Fitting an antibody to the helical face of a barstar family protein

A surface that mixes hydrophobic and charged groups asks two things of a binder: to cover the former, and to leave the latter either a partner or access to water. The target here, a barstar family protein from an Alphaproteobacteria bacterium, poses this problem with helices that expose leucine, valine, tyrosine and tryptophan among acids, bases and amides. All structures and binding effects described here come from computation, not measurement.

Target sequence: MAWDVVQINCDAIVDERSFHEEFAQAFGFPDQYDYTTVSWLKLLSQLDNAEKRLTAVYCEPNEVITIELLNVAAFAARCPEQMTLCIEGVAYINWARIEQDLKPVLALAFYGQQYYDLSDF

Starting antibody Fv: VH: QVQLPESGPRLVKPSETLSLTCSVSGESVDSSYSLWTWIRQHPGKGLEWIGNILDDPLTLYSPSLKTRLTISIDTSKNQFYLRLNSATAADTAVYYCARSDLGGVISLGNGLPMDVWGQGTTVTVSS VL: DIVMTQSPLSLPVTPGEPASISCRSSQSYLHSNGKIYVDWYLQKPGQSPQLLIYLTSNRASGVPDRFSGSGSGTYFTLKISRVEAEDVGVYYCMQSRDFRPTFGQGTKVEIK

The predicted pose of the binder on its target:
Amino acid sequence: MAWDVVQINCDAIVDERSFHEEFAQAFGFPDQYDYTTVSWLKLLSQLDNAEKRLTAVYCEPNEVITIELLNVAAFAARCPEQMTLCIEGVAYINWARIEQDLKPVLALAFYGQQYYDLSDF
Amino acid sequence: QVQLPESGPRLVKPSETLSLTCSVSGESVDSSYSLWTWIRQHPGKGLEWIGNILDDPLTLYSPSLKTRLTISIDTSKNQFYLRLNSATAADTAVYYCARSDLGGVISLGNGLPMDVWGQGTTVTVSS
Amino acid sequence: DIVMTQSPLSLPVTPGEPASISCRSSQSYLHSNGKIYVDWYLQKPGQSPQLLIYLTSNRASGVPDRFSGSGSGTYFTLKISRVEAEDVGVYYCMQSRDFRPTFGQGTKVEIK
Repeated sequence: MAWDVVQINCDAIVDERSFHEEFAQAFGFPDQYDYTTVSWLKLLSQLDNAEKRLTAVYCEPNEVITIELLNVAAFAARCPEQMTLCIEGVAYINWARIEQDLKPVLALAFYGQQYYDLSDF
Repeated sequence: QVQLPESGPRLVKPSETLSLTCSVSGESVDSSYSLWTWIRQHPGKGLEWIGNILDDPLTLYSPSLKTRLTISIDTSKNQFYLRLNSATAADTAVYYCARSDLGGVISLGNGLPMDVWGQGTTVTVSS
Repeated sequence: DIVMTQSPLSLPVTPGEPASISCRSSQSYLHSNGKIYVDWYLQKPGQSPQLLIYLTSNRASGVPDRFSGSGSGTYFTLKISRVEAEDVGVYYCMQSRDFRPTFGQGTKVEIK
């Protein structure tokens, strides 16, 4: 089942471990996920790989999944290393894929506040 | 203890492919904590970064070598490889493999210190 | 790419005296986490390079405390408080902030 958007509620991220937990939940990382930057990069670099199917959330070939970071300003101030991983990790994944004649697989969207409200019920 | 011996032919003819192997011991090449790197050093010159690999789609190359260069990994043999096509005399150098320890360092863009190096292998490109 | 420029390129030393090597990057540090990813390597004659200093000022395992690193912005320094004969070789700075590390051209340290 292909996706085009994954939302990350950055208010739930307060440290390195919760960063990995939120991404693992949002993308459906495998049960043996080891909560490391290298594994985070490896899994997200292959979101279009139907043969391996490493994550529950995936996209079709030549498509991009947008990671929507909700409440990003507070997150960036609270967790600068994790914010850096989002920016530089996504750039690295796409850049390395392009150098292998593959298409980019990720995009980032930044939101300054939580954009759902009680009316969504 | 991690060790990184390099191996491959010491003499390569011009226009042929330069192929080297780094055999990793003391750690899985599939490690969640390591980036694998090739560096070379021309006779009497300084160090030149060639490229690195985490896993197949996550490979970066020096811009000057990119069109001729392939770096790959084989987890079943615990090795990673350098292939440089269309060799010329300008490729004569000592070639090193190295490991960057990413454990305890959160961001990939924050640093890639190479804490383990192979002994180096000299490759001469000559007719 | 970030260019790393070392000075001096040749440094004759007398054992027991201090030594200083500088390295300048072509771009300012842009990282928001406060860390500065400049490393120093020593290549002794006939040997592979070895890591001395990482993150500007941290000594790698087994490196004597006579070695120290410092710097900020675009200017970085490696100091040896008292040079010993075993310290001869070529010293390289390297930026490792980027996915594509770059080395300085090297500083050859040798006994006068």

Numbering is sequential along each chain and follows no antibody scheme. Binder residues are marked VH or VL, and residues numbered without that mark belong to the target. Each candidate is built from the parent, the best design so far, and its substitutions are kept only if it outranks that parent.

The first candidate combines VH Thr59Ser and VH Leu60Asp in CDR-H2, and it ranks far worse. VH Leu60 rests against target Tyr92, Trp95 and Ala96. The aspartate keeps only Trp95 and sits near the similarly charged Glu99. Although VH Ser59 gains hydrogen bonds to Gln100, trading hydrophobic contact for repulsion probably costs more.

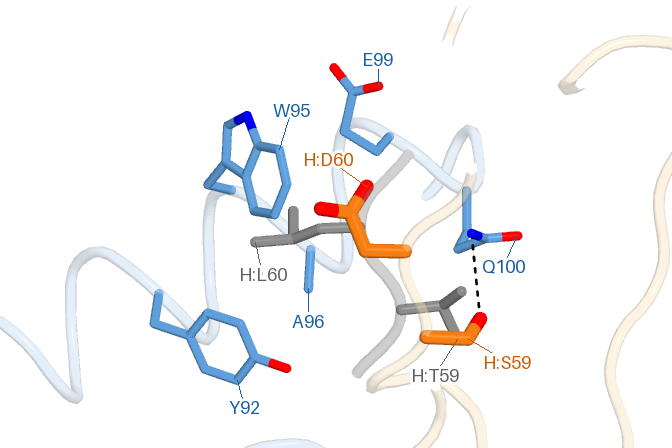
VH Leu60Asp and VH Thr59Ser beside target Tyr92, Trp95, Glu99 and Gln100, with old side chains gray, new ones orange and target residues blue. Only one of the repeated predictions is pictured each time, with dashes for its possible hydrogen bonds; the description keeps to bonds found in a majority of the models.

Pairing VH Pro57Gly with VL Arg100Leu has a strongly negative predicted effect. In the parent, the proline touches target Ser45, Arg97 and Leu102, while the arginine lies against Trp95 and forms a salt bridge with Glu99. The candidate cannot be placed reliably on the target, but glycine has no side chain to offer and leucine cannot form an ion pair.

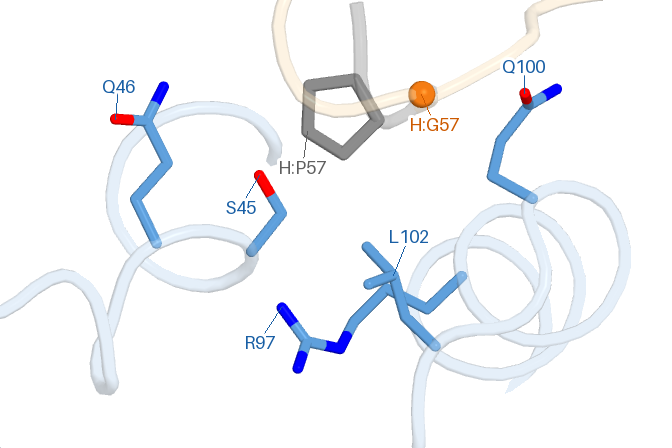
VH Pro57Gly near target Ser45, Arg97 and Leu102.

VH Leu54Glu, VH Thr59Ser, VH Ile106Tyr and VL Arg100Met together are expected to reduce affinity greatly. No dependable complex emerges, so only the old contacts offer clues. A charge replaces the leucine that covers target Val38 and Tyr92, a bulky ring replaces the isoleucine beside Glu16, and the arginine paired with Glu99 is again removed.

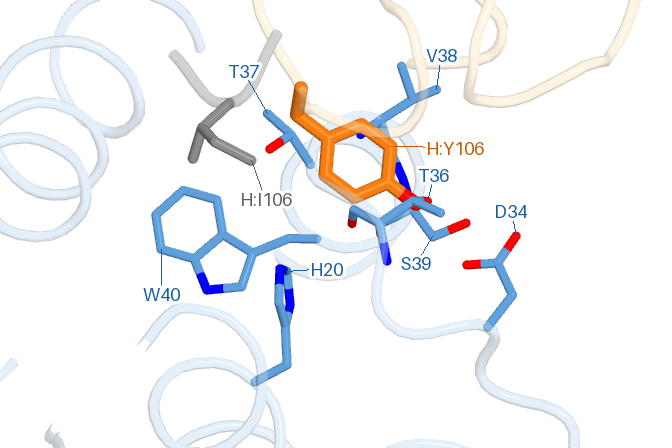
VH Ile106Tyr, overlaid on the parent's pose, near target Thr36, Thr37 and Val38.

A candidate carrying VH Ser31Tyr, VH Ser32Tyr, VH Asp56Ser and VH Leu58Ser ranks far worse, and its binding geometry is uncertain. VH Ser31 and VH Asp56 only graze the target in the parent, but VH Ser32 hydrogen-bonds to Asp34 and Ser39, and VH Leu58 nestles among Leu41, Lys42, Ser45, Tyr92 and Ile93. A small, polar serine would probably fill that pocket poorly.

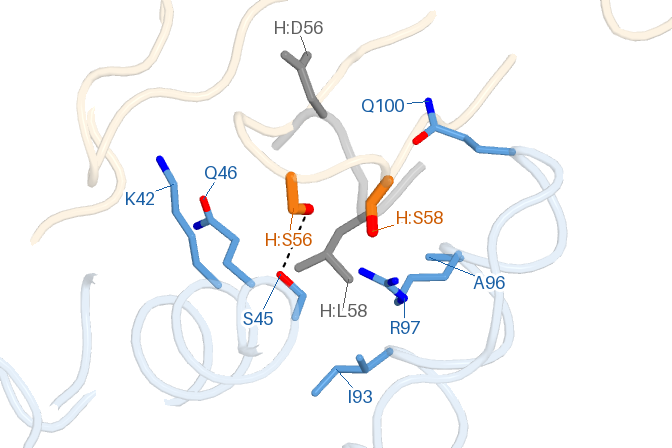
VH Leu58Ser and VH Asp56Ser with target Lys42, Ser45, Ile93 and Gln100.

VH Ser31Gly with VH Leu58Phe is predicted to impair binding severely. Phenylalanine preserves the hydrophobic character of the leucine, but its rigid ring may not fit between target Leu41 and Tyr92. Without a trustworthy structure, this cannot be separated from an effect of glycine on CDR-H1.

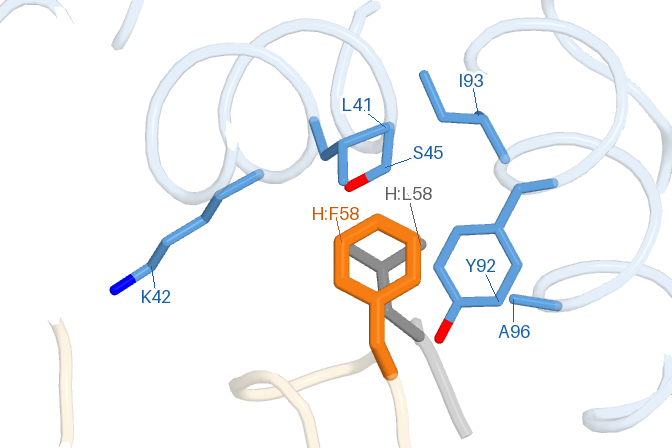
VH Leu58Phe among target Leu41, Lys42, Tyr92 and Ile93.

In CDR-H3, VH Ile106Asp and VH Leu108Trp are predicted to be harmless as a pair, ranking about level with the parent. The aspartate keeps a backbone hydrogen bond to target Thr37 and adds one to Glu16, though it brings two negative charges close. The tryptophan exchanges the leucine's contacts with Leu41 and Tyr92 for Leu85 and Glu88. Gains and losses may cancel, and neither substitution is kept.

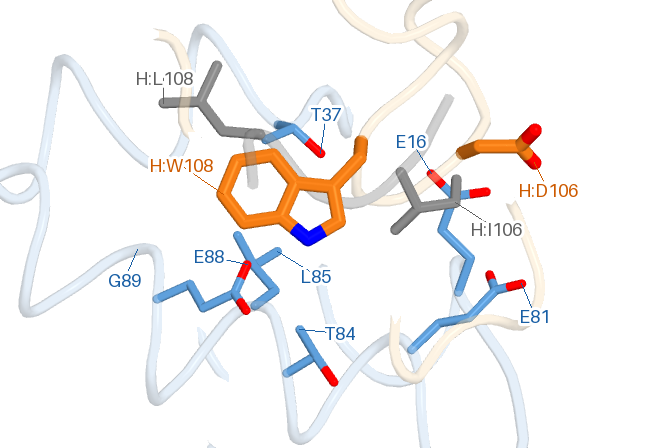
VH Ile106Asp and VH Leu108Trp with target Glu16, Thr37, Leu85 and Glu88.

For VH Leu58Gln with VH Ser107Gly, the predicted effect is strongly negative, and the Fv has no well-defined position on the target. Glutamine is close to leucine in size, but would bury an amide beside target Leu41 and Ile93, where it may find little to replace water. The serine only brushes Thr84 and Leu85, although glycine there could loosen CDR-H3.

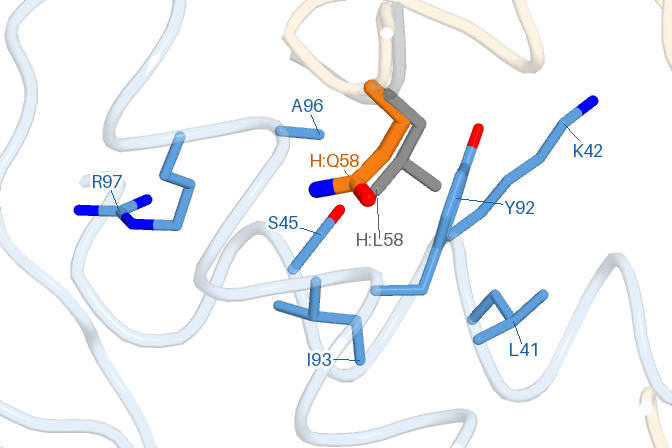
VH Leu58Gln among target Leu41, Ser45, Tyr92 and Ile93.

With VH Leu108Lys and VL Phe99Leu, the design ranks worse. The lysine makes no lasting contact where leucine covers target Leu41 and Tyr92. VL Phe99 spans Glu88, Tyr92 and Trp95, whereas its smaller replacement reaches only Tyr92. Both changes thin the hydrophobic cover around that tyrosine, a plausible reason for the decline.

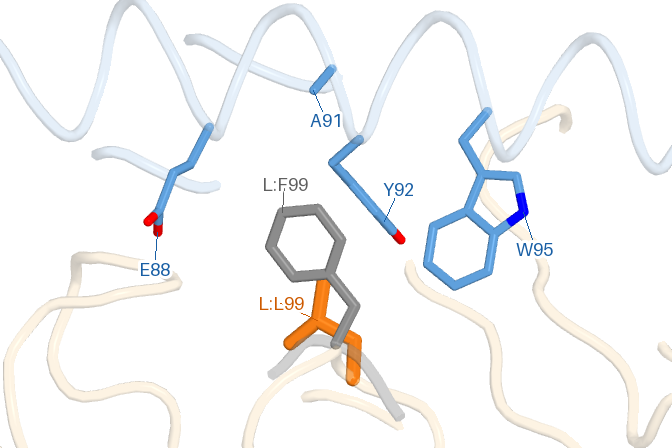
VL Phe99Leu beside target Glu88, Tyr92 and Trp95.

Combining VH Tyr33Ser, VH Pro57Gly, VL His31Lys and VL Ser32Thr is predicted to be very harmful. In the parent, the tyrosine leans on target Thr36, and both VL residues meet Thr84, the serine through a hydrogen bond. Glycine in place of proline may also make CDR-H2 more flexible. The new complex is too uncertain to show which change matters.

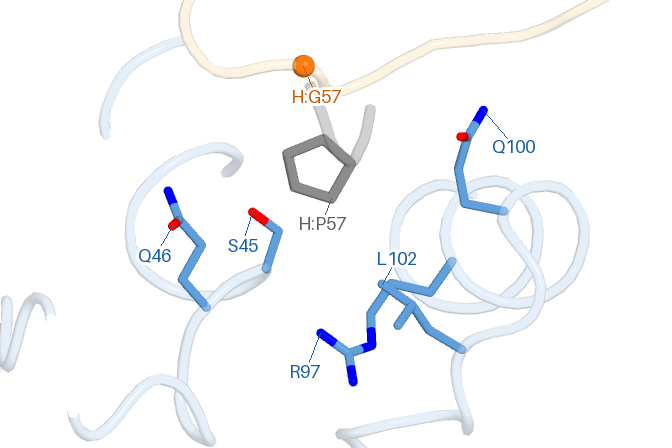
VH Pro57Gly, overlaid on the parent's pose, near target Ser45, Arg97 and Leu102.

The candidate with VH Tyr33Leu, VH Gly109Asp, VL His31Asn and VL Phe99Ala ranks far worse. The alanine cannot reach target Tyr92 and Trp95, the asparagine loses the histidine's contact with Thr84, and VH Leu33 merely grazes Val38. Meanwhile, the aspartate brings a negative charge close to Glu88. Lost packing and added repulsion probably both contribute.

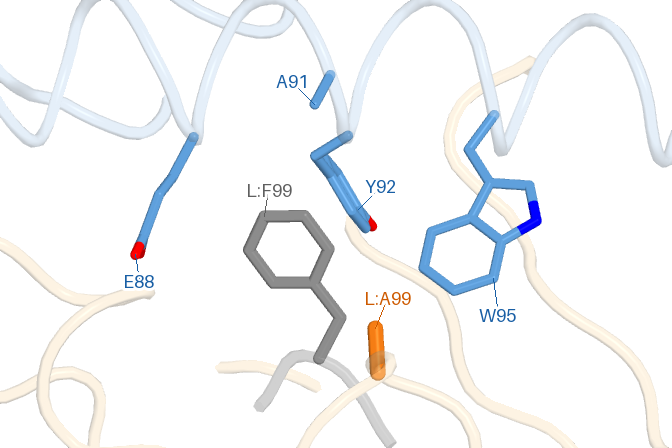
VL Phe99Ala with target Glu88, Tyr92 and Trp95.

VH Leu58Val, VH Tyr61Phe, VH Leu102Asn and VL Ser32Pro are expected to reduce affinity sharply. Valine still touches target Ser45 and Tyr92 but no longer reaches Leu41, Lys42 or Ile93. The phenylalanine and proline lack hydroxyls, and hydrogen bonds to Gln100 and Thr84 disappear, while the asparagine sets a polar group against Val38. New contacts with Lys42 and Gln46 elsewhere apparently cannot compensate.

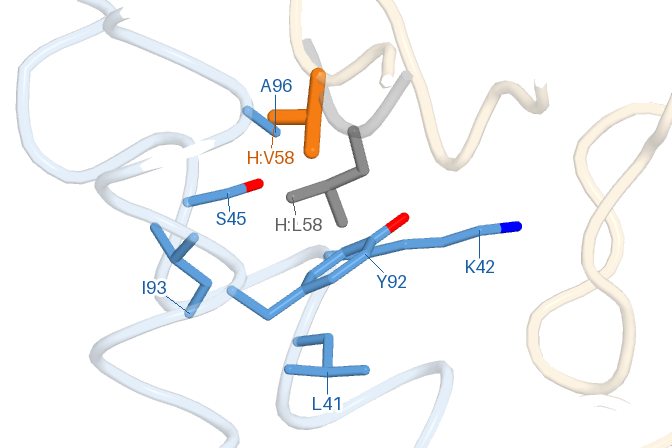
VH Leu58Val among target Leu41, Ser45, Tyr92 and Ala96.

Together, VH Ser32Tyr and VH Tyr61Phe rank far worse than the parent. VH Tyr32 lies against target Asp34 without the serine's hydrogen bonds to Asp34 and Ser39, and VH Phe61 touches Gln100 without bonding to it. In both places plain contact replaces hydrogen bonding, which probably suits these polar partners less well.

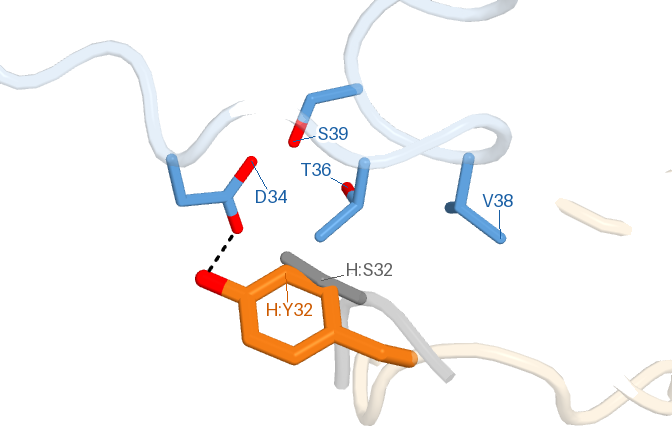
VH Ser32Tyr beside target Asp34, Thr36 and Ser39.

VH Ser32Asn with VH Pro57Arg is predicted to improve binding. The asparagine keeps a hydrogen bond to target Asp34 and adds one to Lys42. The arginine reaches past Gln46 and Asn49 to pair with Asp48, despite the nearby positive charge of Arg97. Its neighbour VH Asp56 now engages Gln46 and Lys52. This polar network seems to outweigh the lost links from VH Tyr61 to Gln100 and from VL Lys35 to Glu81, though neither substitution can be credited alone. Both pass into the new parent.

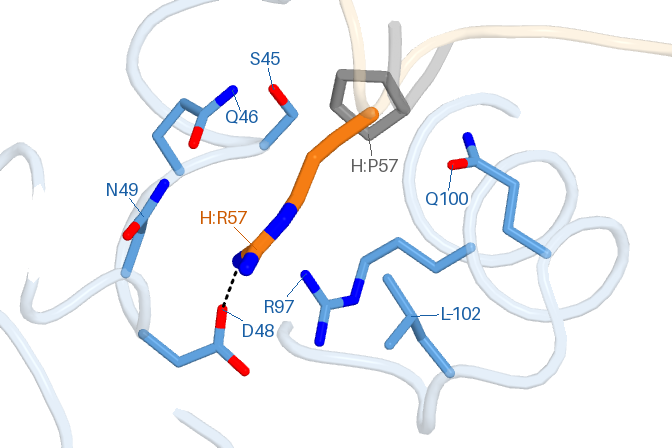
VH Pro57Arg with target Gln46, Asp48, Asn49 and Arg97.

On this parent, VH Leu54Asp, VH Arg57Ser, VH Leu58Pro and VL Phe99Asp have a strongly negative predicted effect. No credible binding mode is found, but there are several likely costs. Acids replace two hydrophobic partners of target Tyr92, serine cannot form the salt bridge to Asp48, and proline both shortens the side chain in the pocket and constrains the backbone.

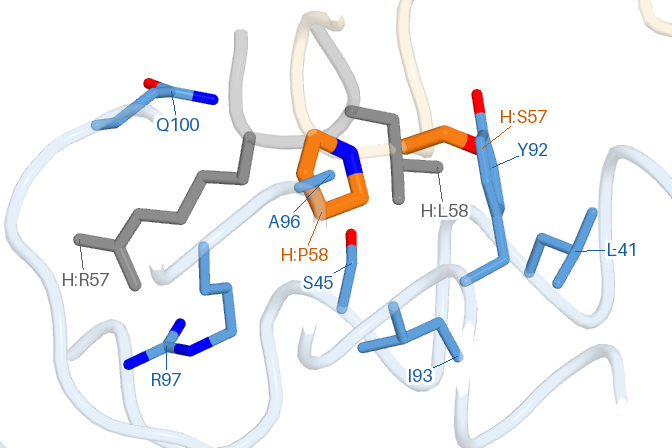
VH Leu58Pro and VH Arg57Ser, overlaid on the parent's pose, near target Leu41, Ser45, Tyr92 and Arg97.

VH Leu58Ile paired with VH Leu108Gly ranks far worse. Isoleucine keeps target Leu41, Ser45 and Tyr92, but trades Lys42 and Ile93 for Ala96. Glycine gives up the packing of VH Leu108 against Leu41 and Tyr92, and VH Asn32 loses its bond to Lys42. The cause may be the altered branching, the gap left by glycine, or both.

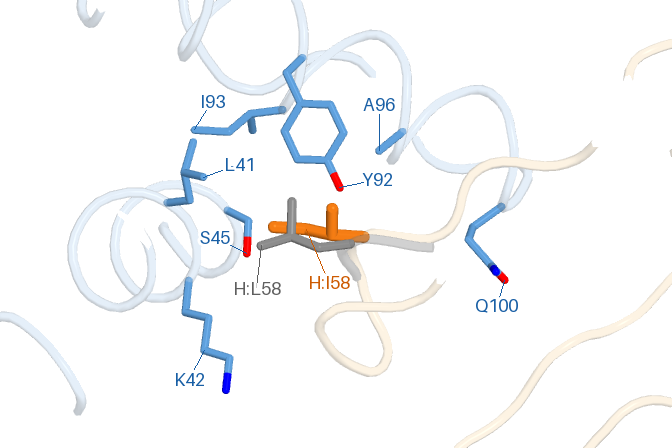
VH Leu58Ile among target Leu41, Tyr92, Ile93 and Ala96.

Making VH Asp55Leu and VH Leu60Met is predicted to impair binding greatly. The parent's aspartate lies against target Lys42 and hydrogen-bonds to Gln46, a polar setting that probably disfavours leucine. Flexible methionine might also fit less neatly on Tyr92, Trp95 and Ala96. Both ideas are tentative, because the candidate's placement is unreliable.

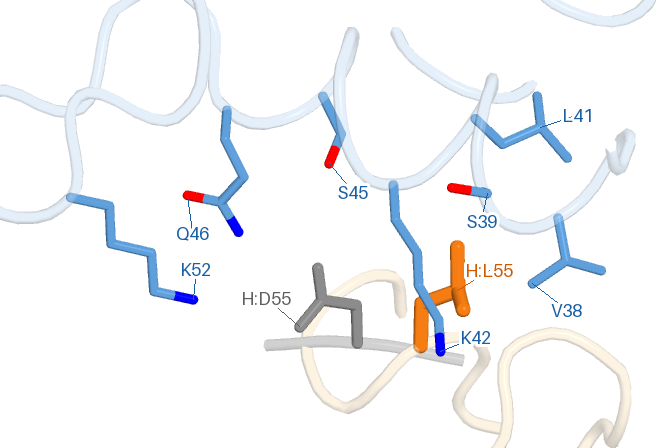
VH Asp55Leu, overlaid on the parent's pose, near target Lys42, Gln46 and Lys52.

VH Asp56Glu, VH Thr59Ile, VH Ile106Thr and VH Leu112Met together are expected to enhance affinity. Glutamate preserves the aspartate's links to target Gln46, Lys52 and Gln100, and VH Ile59 settles against Gln100, which threonine only skims. VH Thr106 turns a simple contact with Glu81 into a hydrogen bond and also touches Glu16. VH position 112 has no lasting target contact before or after. Elsewhere, VH Ser107 meets Leu85 and VL Arg97 pairs with Glu88. The gain may be the sum of these small adjustments, and all four substitutions are kept.

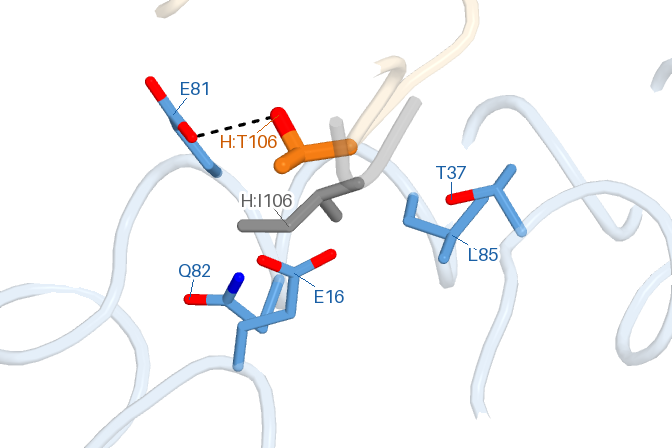
VH Ile106Thr beside target Glu16, Thr37 and Glu81.

This last candidate is the best overall and ranks far better than the start, with a confidently predicted interface. It carries VH Ser32Asn, VH Asp56Glu, VH Pro57Arg, VH Thr59Ile, VH Ile106Thr and VH Leu112Met.

Final Fv: VH: QVQLPESGPRLVKPSETLSLTCSVSGESVDSNYSLWTWIRQHPGKGLEWIGNILDERLILYSPSLKTRLTISIDTSKNQFYLRLNSATAADTAVYYCARSDLGGVTSLGNGMPMDVWGQGTTVTVSS VL: DIVMTQSPLSLPVTPGEPASISCRSSQSYLHSNGKIYVDWYLQKPGQSPQLLIYLTSNRASGVPDRFSGSGSGTYFTLKISRVEAEDVGVYYCMQSRDFRPTFGQGTKVEIK

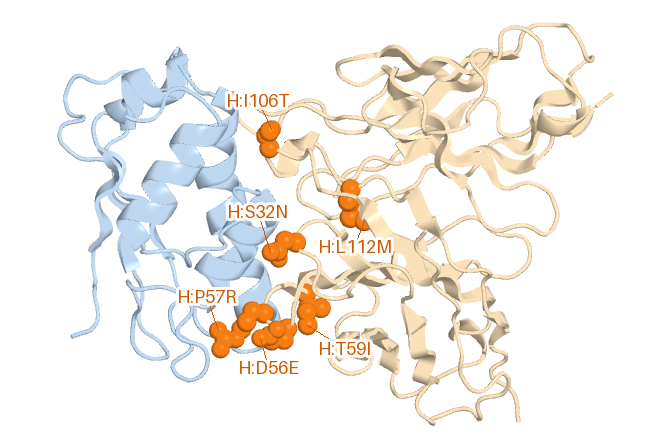
The final complex, with the target pale blue, the binder pale orange and the side chains that differ from the start as orange spheres.

For this target, the predictions favour a hydrophobic centre around Tyr92, supplied by VH Leu54, VH Leu58, VH Leu60, VH Leu108 and VL Phe99. VH Leu58 looks especially demanding: every candidate replacing it ranks far worse, although each carries other substitutions too. VH position 108 appears to tolerate tryptophan.

Around that centre, they favour matched polar partners: asparagine at VH 32 for Asp34, Ser39 and Lys42, acids at VH 55 and VH 56 near Lys42 and Lys52, arginine at VH 57 for Asp48, and threonine at VH 106 for Glu81. Basic side chains, VH Lys66 and VL Arg97, answer Glu99 and Glu88. The predictions argue against shrinking or charging the central hydrophobic residues, adding acids beside Glu88 or Glu99, and giving up hydrogen bonds at the rim for aromatic contact alone.